# Fitting a minibinder to phage tail assembly chaperone G

Let's begin with the surface our binder covers. It is a largely helical face of phage tail assembly chaperone G, from Bacillales, where leucines and isoleucines lie among acidic side chains and short loops.

The target: MANLKRNMIELVKDVKEGEIVTEKYLTPVFVPLKVVYEAVDLMGELNQLGKATEEGQEIDEKEIIYKMLEFTVKLYKGAFTKEQLEDGLHGPDAITTLQDQIIFIAQGKQTNATKEYLAKKN

The starting binder, 94 residues long: SVLARLRKTPDGGALRTLQRKLSRALREGPAAQREFLSFLERRLARATSPEARRRIREGIRAMFEEAQQERGINILVILRVIKAAFKLIREAEQ

Predicted structure:
Amino acid sequence: MANLKRNMIELVKDVKEGEIVTEKYLTPVFVPLKVVYEAVDLMGELNQLGKATEEGQEIDEKEIIYKMLEFTVKLYKGAFTKEQLEDGLHGPDAITTLQDQIIFIAQGKQTNATKEYLAKKN
Amino acid sequence: SVLARLRKTPDGGALRTLQRKLSRALREGPAAQREFLSFLERRLARATSPEARRRIREGIRAMFEEAQQERGINILVILRVIKAAFKLIREAEQ
Repeated sequence: MANLKRNMIELVKDVKEGEIVTEKYLTPVFVPLKVVYEAVDLMGELNQLGKATEEGQEIDEKEIIYKMLEFTVKLYKGAFTKEQLEDGLHGPDAITTLQDQIIFIAQGKQTNATKEYLAKKN
Repeated sequence: SVLARLRKTPDGGALRTLQRKLSRALREGPAAQREFLSFLERRLARATSPEARRRIREGIRAMFEEAQQERGINILVILRVIKAAFKLIREAEQ
């Protein structure tokens, strides 16, 4: 039990000509079951939106993004604000990066970037 | 699995092709999405029975369910392609 699973998120802090400044954050050492319930609920909601979309219902994409942002801020225990998360995610990768956090909690699957980061720290 | 069962039907070849085209559509962008939807539309137009159309619908649903579970595939793109694909399926059923 000494080495509990953690996931990582990398946020851009500054962009200079020829240089991108980032900061890496790890999920807490301990993540309670309550957070797992929230991840499972969010995944279920996305599945229901898929079914609603099959039936022709319109979906609010911004609402989905906001829910994923809120979950991620909570998962990292406010190590960054919602605004810092919004500003620090590279737009083309933002949605999949947020999805990876939810999948990590619901299914225990670490990202390759997390595995690489943790391997270098040892 | 549903897809494994469906691949053993007379529509199995079309479903394998649809699955490859969908995989590209979800990762590569609008041109791949148009290619997937055009192929689906043509396949639906050639379906000779309600059973053939039902197998295509069932296969497409199963493919999207798998995609929603995978890392690296943008859920918003999935939902947009679902919307377009099922619009074609509903139109073919009328």

Every structure and binding outcome here is computed, not measured. Each step makes a mutation in the binder and compares it with the working design, our best so far.

## Lysine 83 to phenylalanine

Introducing lysine 83 to phenylalanine is predicted to leave binding intact. In helix 5, the lysine rests against target Thr53 and forms a salt bridge with Glu58. The ring gives up that bridge but lies along both residues, plus Gly56 and Gln57, which may compensate. We keep the lysine.

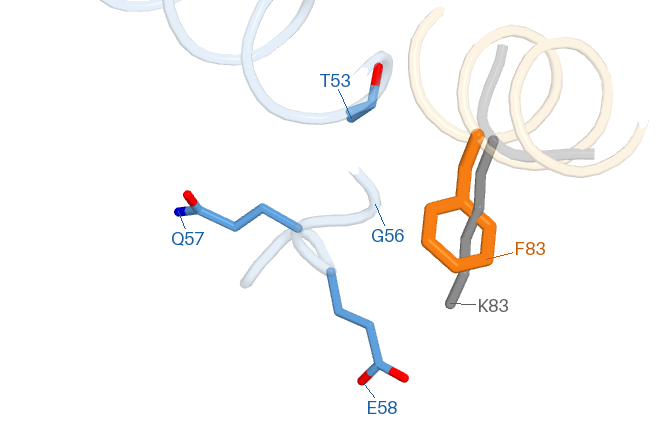
Lysine 83 to phenylalanine beside target Thr53, Gly56, Gln57 and Glu58, with the old side chain gray, the new orange and the target blue. Throughout, dashed lines are the polar contacts of just the one model drawn; only those that persist from model to model count as bonds in the text.

## Isoleucine 75 to lysine

When isoleucine 75 becomes lysine, the modelled complex is about as tight. This helix 5 residue stops touching target Leu46, yet keeps its packing and backbone hydrogen bond with Gln99. The Leu46 contact seems dispensable, though isoleucine stays.

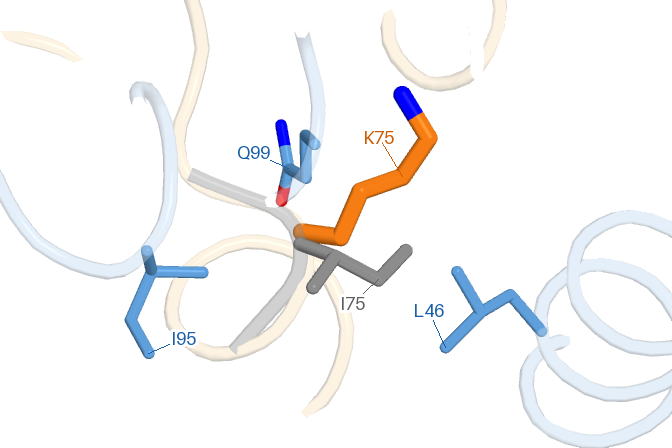
Isoleucine 75 to lysine, with target Leu46, Ile95 and Gln99.

## Arginine 61 to tyrosine

Predicted binding improves with arginine 61 to tyrosine. Here in helix 4, a salt bridge to target Glu54 gives way to a hydrogen bond with Asn47 and packing against Lys51. A neutral ring may suit that lysine better than another positive charge does. Elsewhere, binder Ile82 loses its contacts, while Ile75 reaches target Met68, and binder Phe86 and Arg90 reach target Thr53. Tyr61 joins the working design.

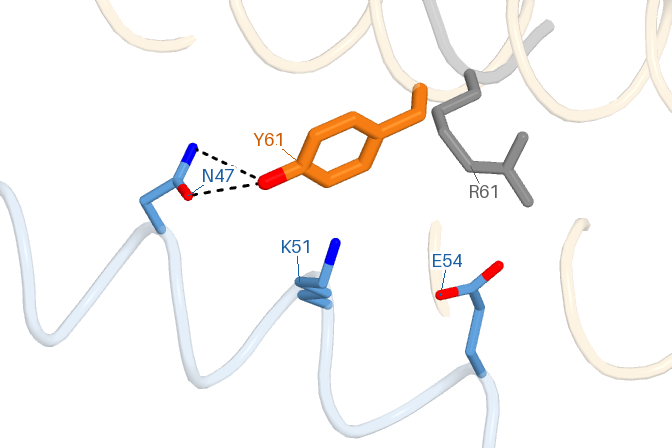
Arginine 61 to tyrosine, with target Asn47, Lys51 and Glu54.

## Arginine 80 to lysine

Built from that design, the arginine 80 to lysine variant is the weaker predicted binder. Arginine bridges from helix 5 to target Glu61, whereas lysine finds no lasting partner. The charge is unchanged, so arginine's reach and forked tip probably matter, and we retain it.

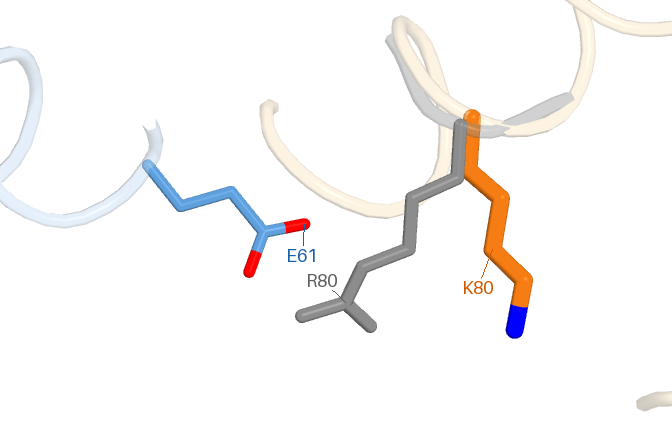
Arginine 80 to lysine, with target Glu61.

## Arginine 90 to glutamate

Following arginine 90 to glutamate, the binder is expected to hold far less tightly. Near the end of helix 5, arginine donates hydrogen bonds to the target backbone at Thr53 and Glu54. Glutamate cannot do that, and its charge likely sits poorly near this acidic stretch. Binder Phe86 also loses target Thr53. Arginine stays.

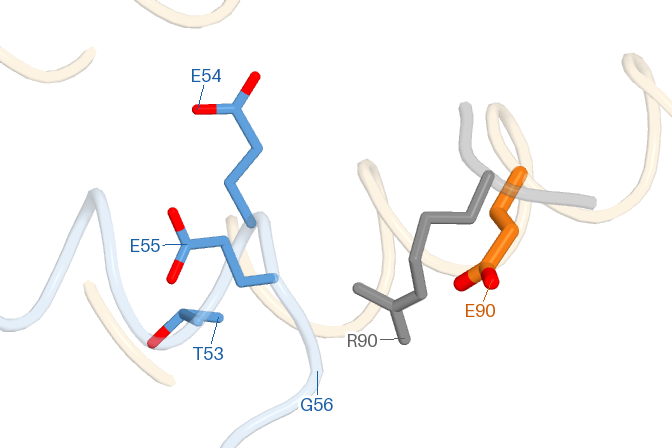
Arginine 90 to glutamate, with target Thr53 through Gly56.

## Arginine 90 to tryptophan

Arginine 90 to tryptophan is a large predicted loss for binding. The ring only grazes target Glu54, the backbone hydrogen bonds vanish, and binder Phe86 again parts from target Thr53. Tryptophan is neutral, so the common cause appears to be the loss of arginine's bonds. We set it aside.

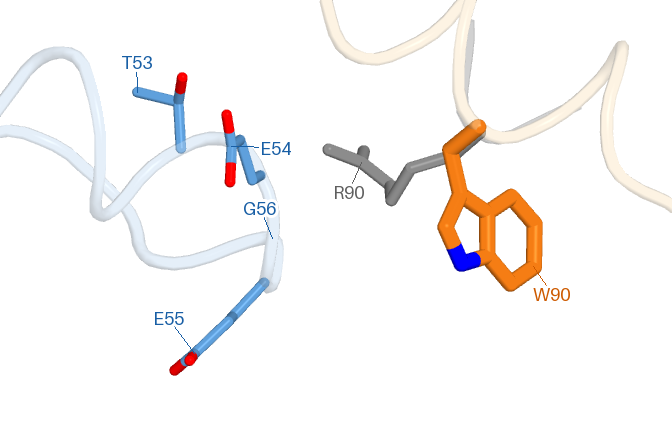
Arginine 90 to tryptophan, with target Thr53 through Gly56.

## Arginine 71 to glutamine

Introducing arginine 71 to glutamine should, by prediction, leave binding much as it is. This loop residue loses its packing on target Ile103, but still hydrogen-bonds to the backbone of Gln110 and adds Lys109. A neutral donor apparently suffices, although we continue with arginine.

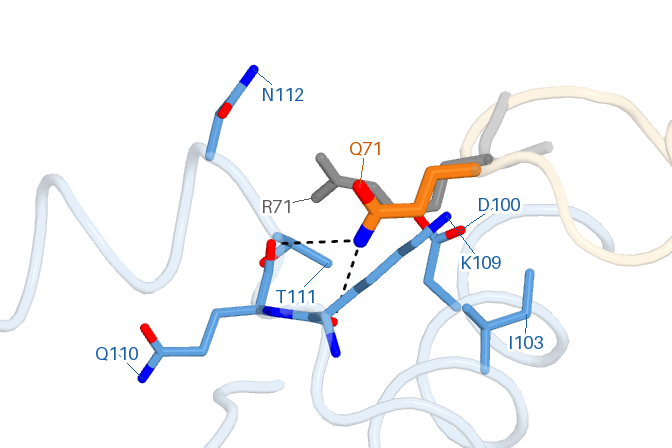
Arginine 71 to glutamine, with target Asp100, Ile103 and Lys109 through Asn112.

## Leucine 79 to methionine

When leucine 79 becomes methionine, the computed complex is much weaker. From helix 5, leucine meets target Ile59, and methionine touches Leu46 and Ile64 as well. Those extra contacts don't explain the drop; perhaps a compact, branched side chain fits better than a long, flexible one. Leucine remains.

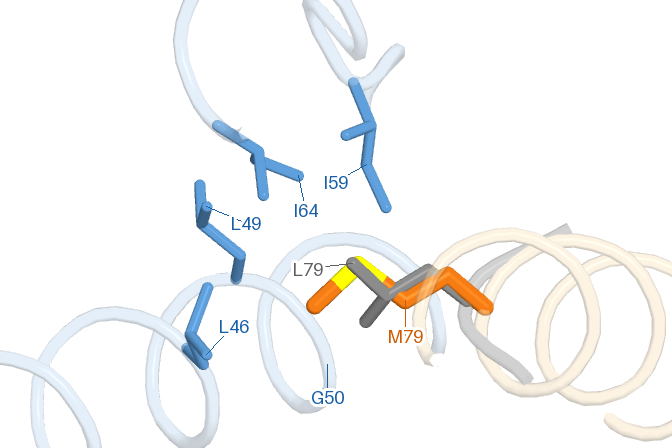
Leucine 79 to methionine, with target residues including Leu46, Ile59 and Ile64.

## Leucine 76 to valine

Modelled binding worsens with leucine 76 to valine. This helix 5 leucine nestles among target Glu61, Ile64, Ile65 and Ile95. The shorter valine no longer reaches Ile64 or Ile65, probably leaving the hydrophobic patch underfilled. We keep leucine.

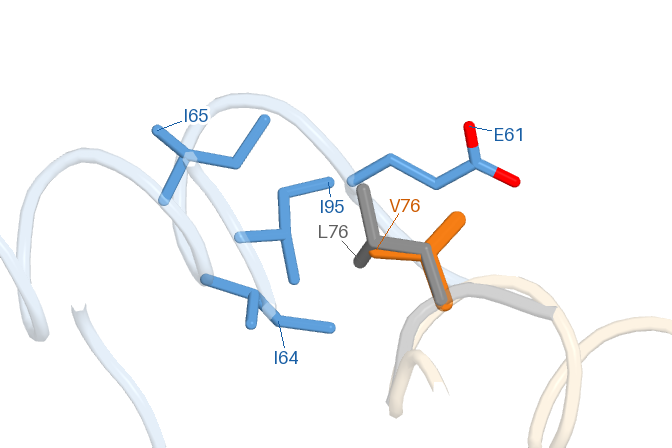
Leucine 76 to valine, with target Glu61, Ile64, Ile65 and Ile95.

## Methionine 63 to leucine

The methionine 63 to leucine variant is predicted to be neither stronger nor weaker than the working design. Neither side chain at this helix 4 position makes lasting contact with the target, which fits the result. Methionine stays.

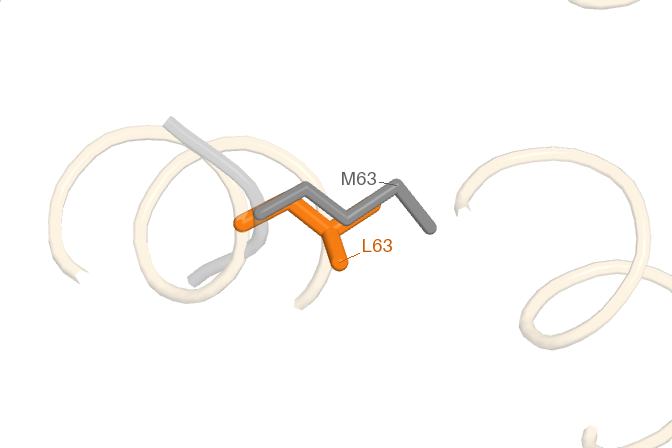
Methionine 63 to leucine, with no target residue close enough to draw.

## Leucine 76 to phenylalanine

Following leucine 76 to phenylalanine, we expect looser binding. The ring touches the same target residues as leucine, but other contacts go: binder Tyr61 loses its hydrogen bond to target Asn47, binder Ile75 leaves target Met68, and binder Leu79 trades target Ile59 for Leu49. Together with valine, this suggests a site sized for leucine, which we retain.

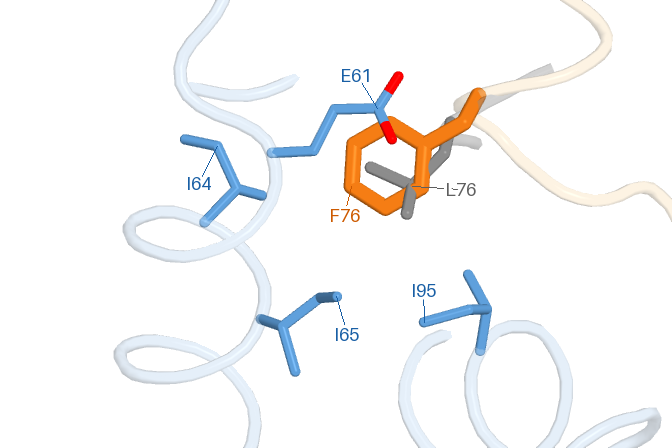
Leucine 76 to phenylalanine, with target Glu61, Ile64, Ile65 and Ile95.

## Isoleucine 78 to leucine

Isoleucine 78 to leucine is a predicted gain for binding. Neither residue steadily touches the target from this spot in helix 5. Nearby, binder Gly72 gains a backbone hydrogen bond to target Asp100, while bonds to target Gln99 and Gln107 disappear. That exchange doesn't clearly explain the gain, though leucine's greater preference for helices may help. Leu78 joins Tyr61 in the working design.

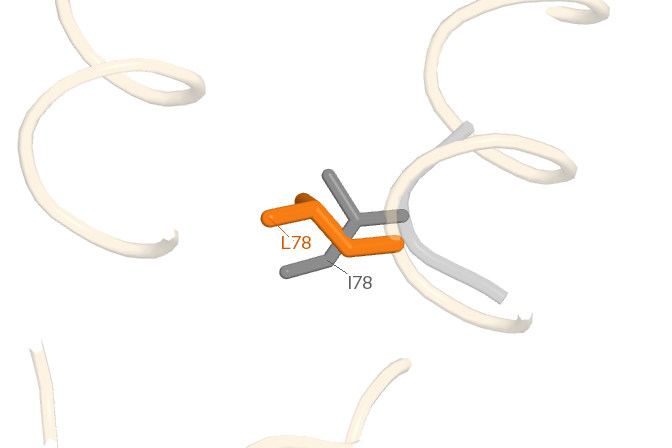
Isoleucine 78 to leucine, with no target residue close enough to draw.

## Glutamate 65 to proline

Introducing glutamate 65 to proline is predicted to lower binding sharply. Both residues merely brush target Asn47, but proline lacks the backbone hydrogen a helix needs and may distort helix 4. Consistent with that, binder Gln68 stops packing against target Asn47, and binder Gly72 loses target Asp100. Glutamate stays.

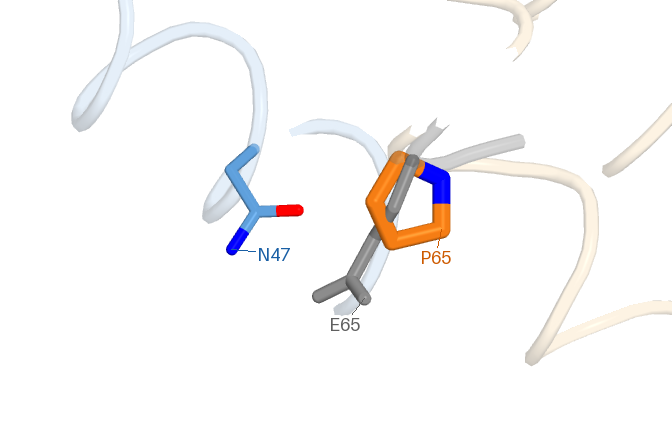
Glutamate 65 to proline, with target Asn47.

## Lysine 83 to arginine

When lysine 83 becomes arginine, the predicted complex is little different. Arginine preserves the contact with target Thr53 and the bridge to Glu58, adding packing on Ile59 and a hydrogen bond to the Gln57 backbone. As phenylalanine also suggested, this position seems tolerant. We carry on with lysine.

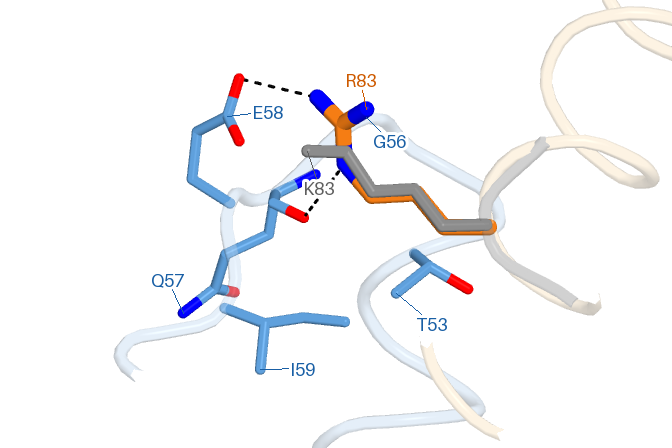
Lysine 83 to arginine, with target Thr53 and Gly56 through Ile59.

## Phenylalanine 86 to histidine

Computed binding holds with phenylalanine 86 to histidine. Both rings lie against target Thr53 and Glu54 from helix 5, and histidine adds hydrogen bonds to them, while binder Arg57 loses its salt bridge to target Glu54. The shared flat shape may be what counts. Phenylalanine remains.

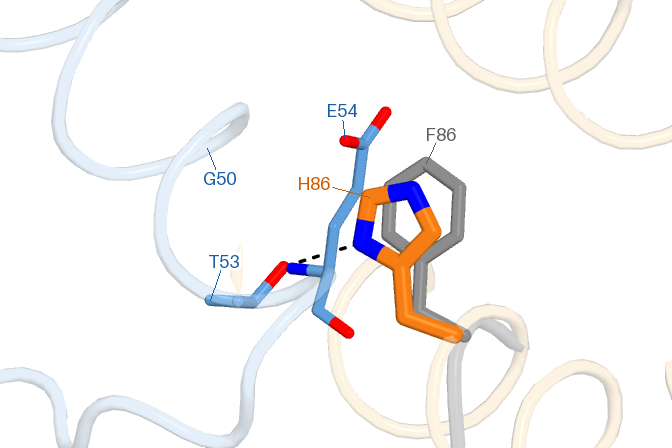
Phenylalanine 86 to histidine, with target Gly50, Thr53 and Glu54.

## Phenylalanine 86 to lysine

The phenylalanine 86 to lysine variant is by far the weaker predicted binder. Lysine abandons the packing on target Thr53 and Glu54, instead leaning on Lys51 and hydrogen-bonding to the backbone of Gly50, Lys51 and Thr53. Binder Tyr61 also loses target Lys51. New hydrogen bonds apparently cannot replace a ring, so we keep phenylalanine.

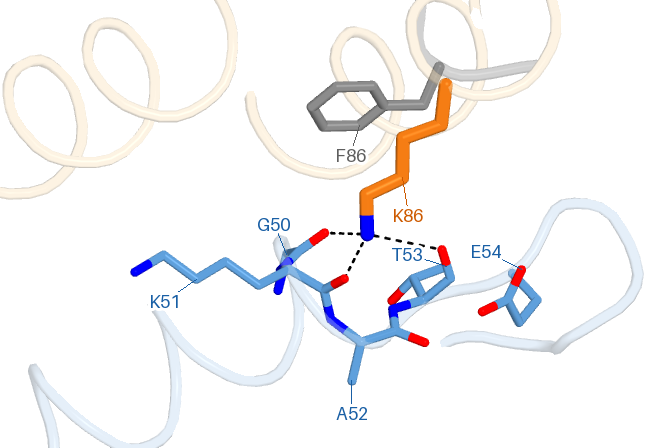
Phenylalanine 86 to lysine, with target Gly50 through Glu54.

## The resulting design

Our best design carries arginine 61 to tyrosine and isoleucine 78 to leucine. It is predicted to bind far better than the starting design, and its interface is modelled with confidence.

Its sequence: SVLARLRKTPDGGALRTLQRKLSRALREGPAAQREFLSFLERRLARATSPEARRRIREGIYAMFEEAQQERGINILVLLRVIKAAFKLIREAEQ

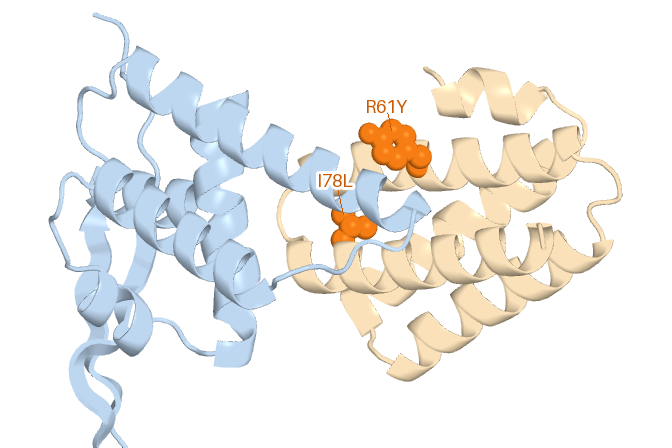
The final complex, with the target pale blue, the binder pale orange and the mutated side chains as orange spheres.

## What this target wants

The predictions favor a binder anchored by helix 5. They prefer leucines at binder positions 76 and 79, facing the target's isoleucines, and a ring at 86 against target Thr53 and Glu54. They also favor arginine at binder position 80, for target Glu61, and at 90, for the target backbone at Thr53 and Glu54. Tyrosine at binder position 61, beside target Lys51, helps, as does leucine at 78, probably indirectly. Binder positions 63, 71, 75 and 83 tolerate the substitutions tried.

The same predictions argue against resizing the leucine at 76, methionine at 79, lysine at 80 or 86, glutamate or tryptophan at 90, and proline at 65. Above all, they favor side chains that fit their site, since extra contacts alone don't guarantee a better design.